The target was a response regulatory domain-containing protein from Paenibacillus, possibly a single domain of it: MRAILVDDEQLALRQLRQMLECDVGGVEVIEMCMDPSQVVDMTTKHQPDVVFLDIHMPGINGLQLGEQLQSAVPGTEIVFVTGCGQCTADAFKLNALDYILKPIQADRLRQTVQHLREKQKANEETDLNSQRH

The starting binder was a 68-residue minibinder: SREARIRRLKRRLSRLIARLGRIHRRYEDRVAADPGNTALAERYSRLGNGANWAMFRTRRRINRLEAQ

Co-folded model of the target and the binder:
């Protein structure tokens, strides 16, 4: 499972990468991005399975960026990771995969990753069935 | 019936949304007023994340039933 992490704070990126690659496991962090203006192009280029996206970054609304990603790269799941508790309803309306409030619990992140794996397996079964005529 | 299960899950979803609102009202100002209180921030995020997880999971269950 390939992930891109987006946060304007380098410590936050390093901590989330450590949780995903070591504590949870089964997730490869292929890019960490501190500049939100590059995220759409980076995601389009790499076609990750998931983007973990902070909502509150200077100069940009992460919810709007998440909506842009869903339109531009519909095969990529969006998980919001944020200190803002009040944005859950907007993230829910965008049909994001998940919304995680900081500070992150490892067990909570495992639940998110398990959902990603289940959805990925379901997509693989659909693709195999589509090849059968 | 499948329709009855969908109605029960939608009621559960409404209750979870209300619970999340109560968690935010109870903790947001307290966490903001005491930024050095890491235990309070952890308690807030743990309760909020429990409700968030349940909300998103309940929507997935509704969506699966509606697609049948």
């Amino acid at each position: 499972m390939r992930a891109i992490l987006v946060d304007d704070e380098q410590l936050a990126l390093r901590q989330l990468r450590q949780m995903l690659e070591c504590d949870v496991g089964g997730v490869e962090v292929i890019e960490m991005c501190m500049d939100p203006s590059q995220v759409v192009d980076m995601t389009t280029k790499h076609q990750p399975d998931v983007v973990f996206l902070d909502i509150h970054m200077p100069g940009i609304n992460g919810l709007q960026l998440g909506e842009q990603l869903q339109s531009a790269v519909p095969g990529t799941e969006i998980v919001f990771v944020t200190g803002c508790g009040q944005c859950t309803a907007d993230a829910f309306k965008l049909n994001a995969l998940d919304y995680i409030l900081k500070p992150i619990q490892a067990d909570r992140l495992r639940q998110t990753v398990q959902h990603l794996r289940e959805k990925q397996k379901a997509n693989e079964e659909t693709d195999l069935n589509s090849q059968r005529h | 019936s499948r329709e009855a299960r969908i109605r029960r899950l939608k009621r559960r979803l409404s209750r979870l949304i209300a619970r999340l609102g109560r968690i935010h009202r109870r903790y947001e100002d307290r966490v903001a007023a005491d930024p050095g209180n890491t235990a309070l921030a952890e308690r807030y995020s743990r309760l909020g994340n429990g409700a968030n997880w349940a909300m998103f999971r309940t929507r997935r269950r509704i969506n699966r039933l509606e697609a049948q």

The site ran from the target's loop at Cys84 to Gln86, past helical Thr88 and Phe92, along the strand from Asp98 to Leu101 and the loop holding Pro103 and Gln105, to the helix beginning near Arg108. The binder's first helix faced the Gly85 loop, Thr88 and Phe92, while its second lay along the strand. Below, residues numbered above 80 are the target's and the rest are the binder's. Every structure and outcome here reflects a model's prediction, and none was measured in a laboratory.

The model suggested that changing Asn49 to Asp and Arg59 to Gln left affinity far lower than before. No reliable complex emerged. Asn49 had hydrogen-bonded to Gln105 and the Leu101 backbone, and Arg59 to the backbones of Phe92 and Ala96. Aspartate lacks the amide's donor group and glutamine has less reach than arginine, so either change could have broken an anchor.

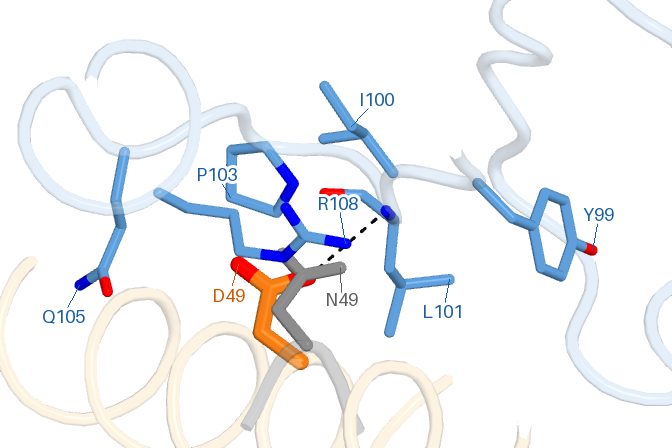
Asn49 to Asp near target Leu101, Gln105 and Arg108, with the old side chain gray, the new one orange and target residues blue. Here and below, any dashes link polar atoms that lie close in one sampled model; some don't hold up in repeat predictions, and the text doesn't count them.

Changing Glu28 to Tyr, Asn52 to Leu and Trp53 to Asn brought a predicted gain in binding. Tyr28 traded a hydrogen bond with Gln86 for contact with Cys84. Leu52 gave up a bond to the Tyr99 backbone but nestled against Thr88, Tyr99 and Leu101, a largely nonpolar patch that plausibly suited it. Asn53 stayed against Arg108 and Gln111 and added a hydrogen bond to the latter. Together they formed the new parent sequence.

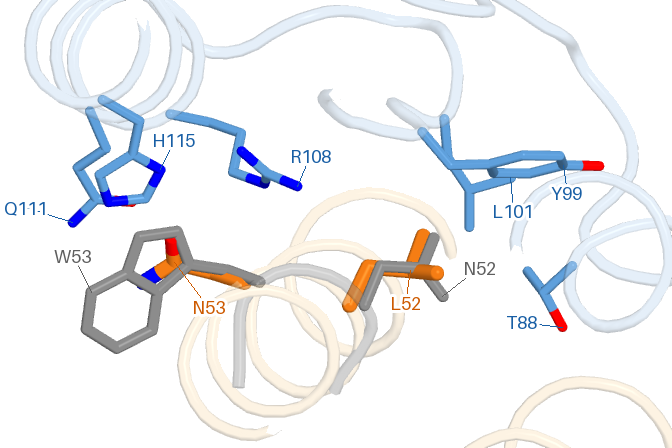
Asn52 to Leu and Trp53 to Asn beside target Thr88, Tyr99, Leu101, Arg108 and Gln111.

For Tyr28 to Lys, Ser45 to Phe and Met55 to Ser, the model expected binding to fall sharply. It could not place the binder with confidence. Ser45 had fitted against Leu101 and Pro103, bonding to Gln105 and the Pro103 backbone, where a phenyl ring would probably be crowded. Contacts from Tyr28 to Cys84 and Met55 to Phe92 were also at stake.

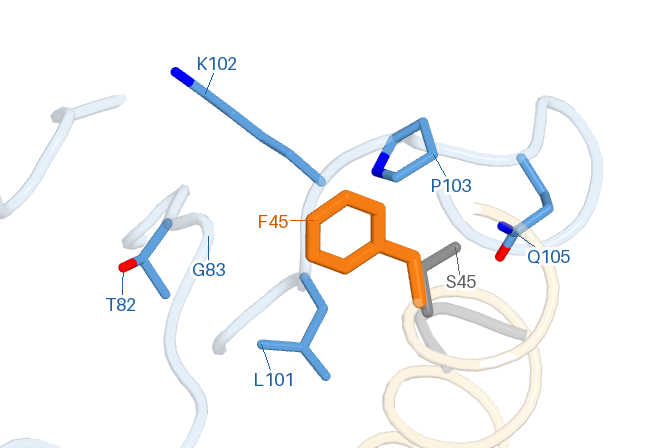
Ser45 to Phe, overlaid on the parent's pose, near target Leu101, Pro103 and Gln105.

The model suggested that Tyr28 to Asp with Arg60 to Asp left affinity about where it was. Asp28 lost Cys84 and only grazed Gln86, while Asp60 exchanged contact with His115 for a salt bridge to Lys119. Gains and losses may have cancelled, and the parent sequence stayed.

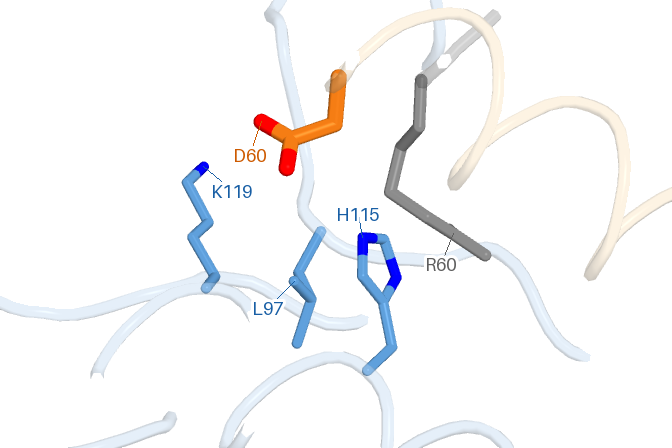
Arg60 to Asp near target His115 and Lys119.

The predicted consequence of Leu13 to Gly, His24 to Phe and Arg57 to Leu was a loss in binding. Gly13 had no side chain to cover Phe92, and Phe24 lay against Gly85 and Gln86 without histidine's hydrogen bond to Gln86. Leu57 lost what had been only a faint contact with His115.

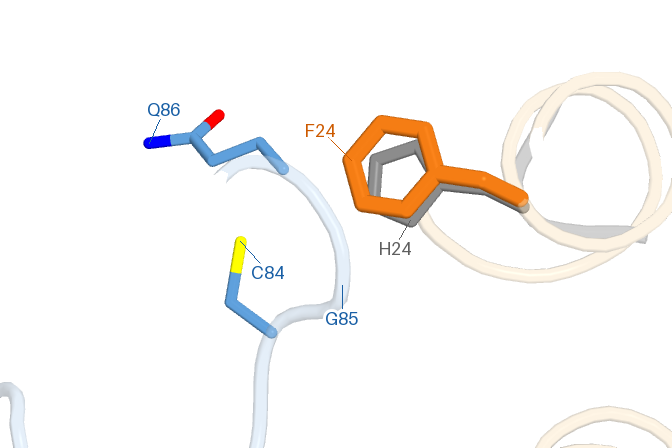
His24 to Phe beside target Cys84, Gly85 and Gln86.

For Tyr28 to Leu, Tyr44 to Phe and Asn49 to Arg, binding was expected to drop steeply. The model found no dependable arrangement. Phe44 lacked the hydroxyl that had bonded to the Gly85 backbone, and Arg49 put a long cation beside Arg108 in place of a compact amide. Either seemed costlier than replacing the ring that touched Cys84, though that was untested.

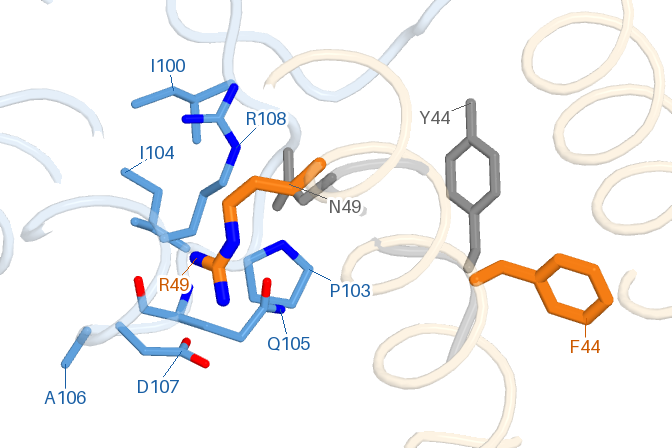
Asn49 to Arg and Tyr44 to Phe, overlaid on the parent's pose, near target Pro103, Gln105 and Arg108.

The model suggested that Ser45 to Val, Leu52 to Phe and Arg59 to Asp left affinity much lower. The pose became uncertain. Valine removed the hydroxyl beside Pro103 and Gln105, phenylalanine may have overfilled the space by Tyr99, and aspartate could not donate arginine's hydrogen bonds to the target backbone.

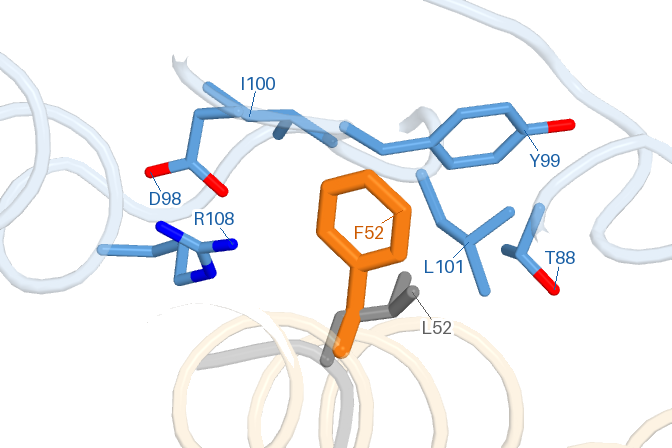
Leu52 to Phe, overlaid on the parent's pose, near target Thr88, Tyr99 and Leu101.

Changing Arg46 to Gln, Leu52 to Met and Arg60 to Ser produced a large predicted loss. Gln46 still touched Gln105 and Ser60 still bonded to His115, but Met52 no longer met Thr88, and Tyr44 lost its bond to Gly85. Branched leucine may have fitted better, although these modest shifts did not fully explain the drop.

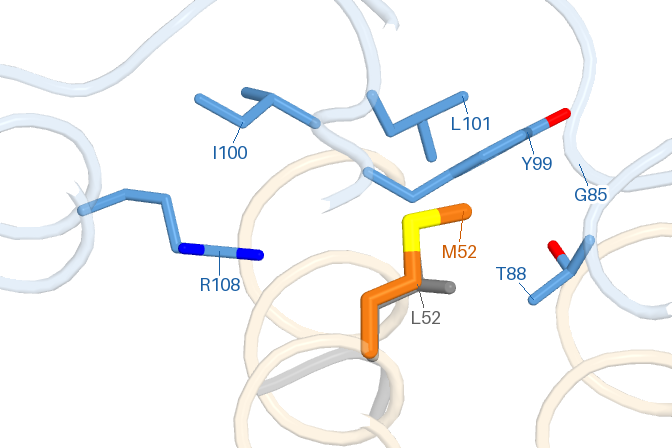
Leu52 to Met among target Thr88, Tyr99 and Leu101.

For Leu13 to Met and Gly48 to Ser, the model expected binding to fall a long way. No trustworthy complex remained to inspect. Leu13 had rested on Phe92 and Gly48 had just brushed Leu101. A hydroxyl might have sat poorly by that nonpolar side chain, but the old contacts gave no clear answer.

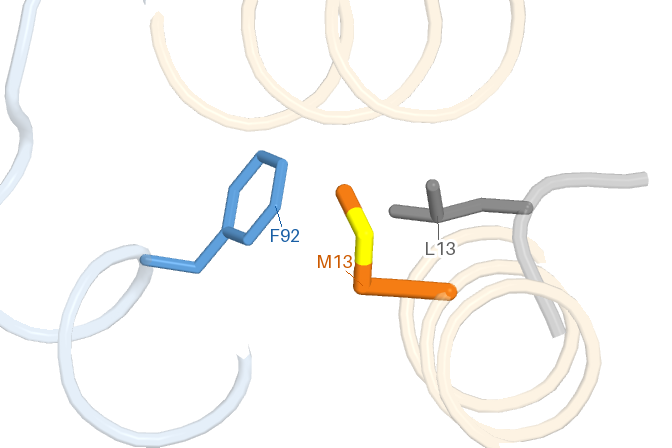
Leu13 to Met beside target Phe92.

The model suggested that Leu20 to Gln, Ala41 to Arg and Ser45 to Glu left affinity far below the parent's. It settled on no firm pose. Gln20 made the contact with Thr88 polar, while Arg41 and Glu45 brought long, charged side chains to Pro103, where small ones had sat. Crowding was a plausible cause.

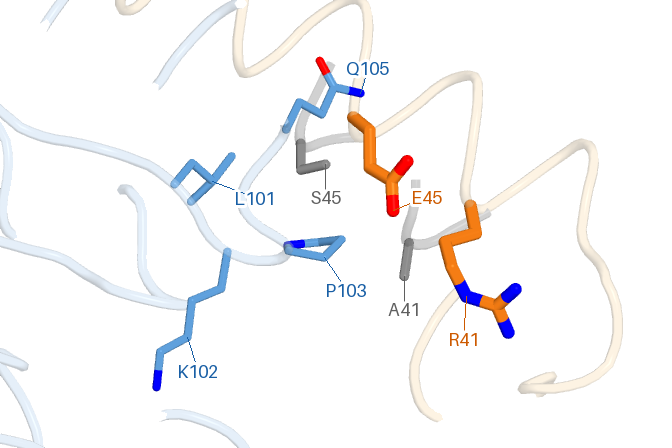
Ser45 to Glu and Ala41 to Arg near target Leu101, Lys102, Pro103 and Gln105.

Leu13 to Ala, Leu20 to Phe and Arg59 to Leu together caused a large loss in modelled binding. Ala13 and Leu59 both lost hold of Phe92, and arginine's backbone hydrogen bonds disappeared. Phe20 extended beyond Thr88 to Gly85 and Leu101, but Tyr44 lost its bond to Gly85, perhaps displaced by the ring.

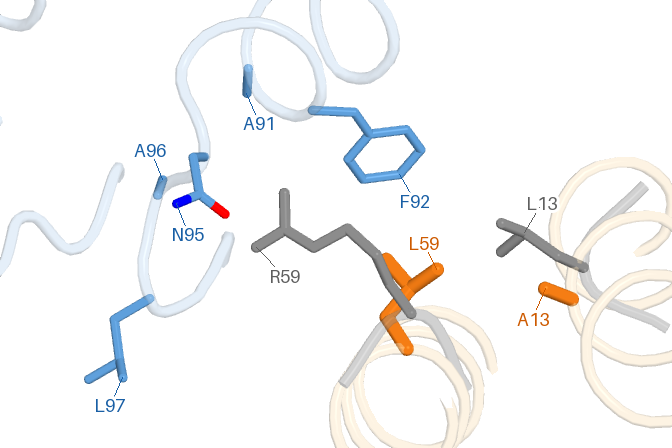
Arg59 to Leu and Leu13 to Ala near target Phe92, Asn95 and Ala96.

For Leu20 to Val, Tyr28 to Asp and Arg60 to Asp, the model expected binding to rise. The two aspartates alone had made no clear difference, so Val20 tipped the balance in their company. It had little contact with Thr88, and its smaller size may have let its neighbors settle, since His24 now bonded to Thr88 and Asp28 to the backbones of Gly85 and Gln86. Asp60 engaged both His115 and Lys119. This design became the parent sequence.

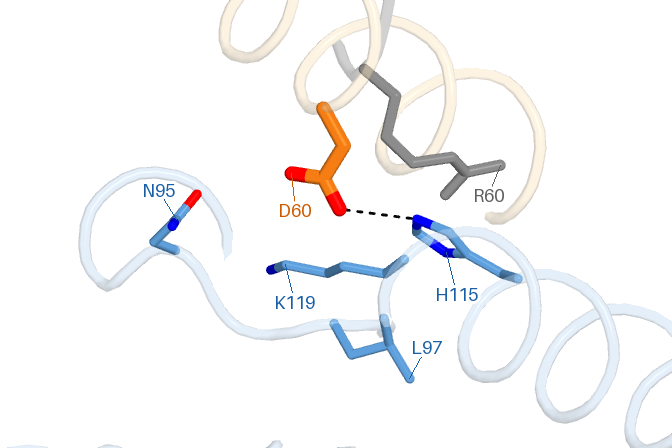
Arg60 to Asp beside target His115 and Lys119.

The model suggested that Glu42 to Phe, Phe56 to Tyr and Arg57 to His left affinity greatly reduced. Phe42 kept contact with Pro103, but Tyr56 lost Ala91 and Ala96, perhaps because its hydroxyl fitted that nonpolar pocket poorly. His57 gave up the salt bridge that Arg57 had by then formed with Glu118.

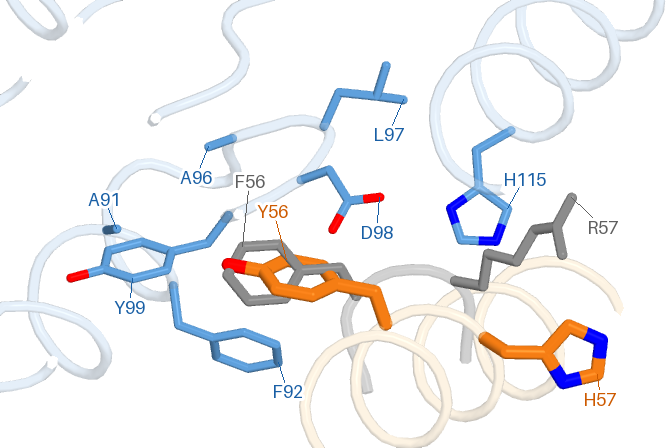
Phe56 to Tyr and Arg57 to His near target Ala91, Phe92, Ala96, Tyr99 and His115.

Changing Gly48 to Ala and Gly50 to Pro gave a predicted gain. Ala48, like the glycine, only skimmed Leu101, and Pro50 made just a slight new contact with Arg108 and Gln111, so contacts explained little. Replacing flexible glycines may have steadied the helix, though proline usually disrupts one. Both changes entered the parent sequence.

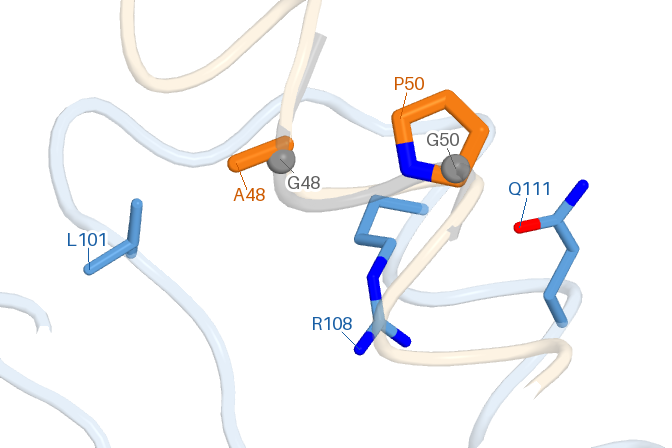
Gly48 to Ala and Gly50 to Pro near target Leu101, Arg108 and Gln111.

For Asn49 to Leu, Pro50 to Ala and Arg57 to Ser, binding was expected to fall heavily. The binder's placement became unreliable. Leucine could not reproduce the amide's bonds to Leu101 and Gln105, serine could not form a salt bridge with Glu118, and any shaping by Pro50 was gone.

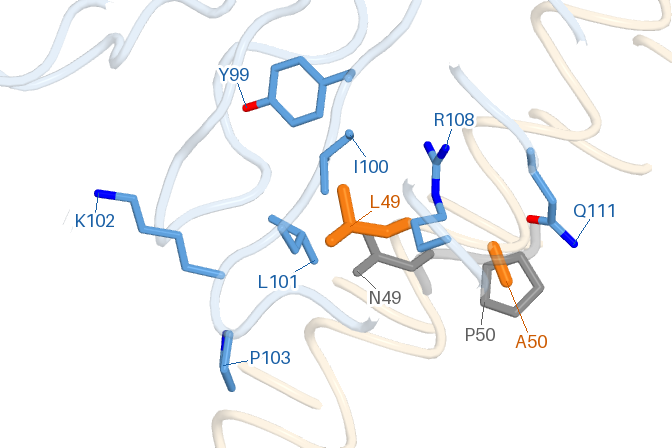
Asn49 to Leu and Pro50 to Ala, overlaid on the parent's pose, near target Leu101, Arg108 and Gln111.

The model suggested that Tyr44 to Trp, Arg57 to His and Asp60 to Ala left affinity lower than before. Trp44 still covered Leu101 but lost the hydrogen bond to Gly85. His57 retained only a hydrogen bond to Glu118, and Ala60 lost Lys119, so both salt bridges from these positions were gone.

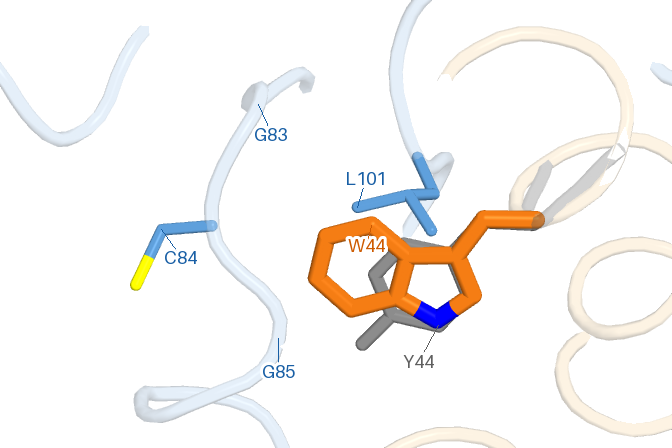
Tyr44 to Trp beside target Gly85 and Leu101.

The predicted effect of His24 to Lys, Ala41 to Ser and Phe56 to Leu was a large loss. No convincing complex formed. His24 had bonded to Thr88, whereas Ala41 had scarcely reached Lys102 and Pro103. Phe56 had spanned Ala91, Phe92 and Ala96 through Tyr99, a pocket that leucine probably underfilled.

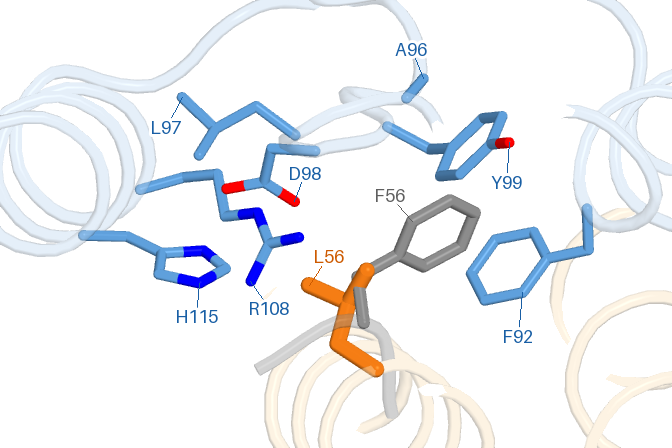
Phe56 to Leu near target Phe92, Ala96, Leu97, Asp98 and Tyr99.

The best design overall carried Val20, Asp28, Ala48, Pro50, Leu52, Asn53 and Asp60. It had a confidently modelled interface and was predicted to bind far better than the start: SREARIRRLKRRLSRLIARVGRIHRRYDDRVAADPGNTALAERYSRLANPALNAMFRTRDRINRLEAQ

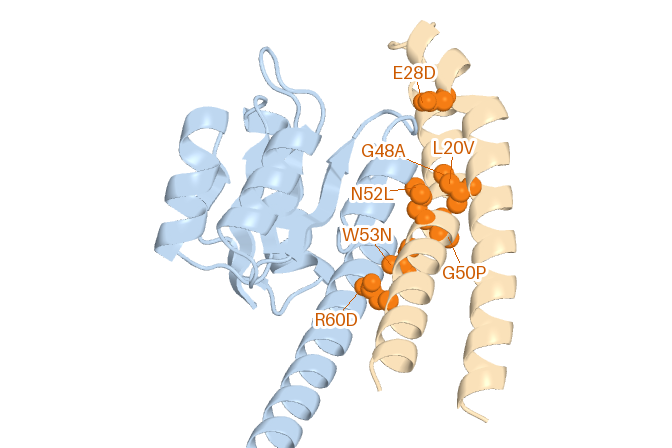
The whole final complex, with the target pale blue, the binder pale orange and side chains that differ from the start shown as orange spheres.

The predictions favored a nonpolar center, with Phe56 between the target's Phe92 and Tyr99, Leu52 against Thr88 and Leu101, and Leu13 and Met55 covering Phe92. Around it they favored well-placed hydrogen bonds, from the Asn49 amide and small Ser45 hydroxyl near Gln105, from Arg59 to the Phe92 and Ala96 backbones, and from His24, Asp28 and Tyr44 to Thr88 and the Gly85 loop. At the edge, Arg57 and Asp60 complemented Glu118 and Lys119, and position 20 did best with compact valine.

Designs fared worse in the model when they enlarged position 45, replaced Asn49, Phe56 or Arg59, shrank Leu13, swapped Leu52 for Met or Phe, or removed the Tyr44 hydroxyl. Because changes came in groups, these preferences remained inferences about individual positions.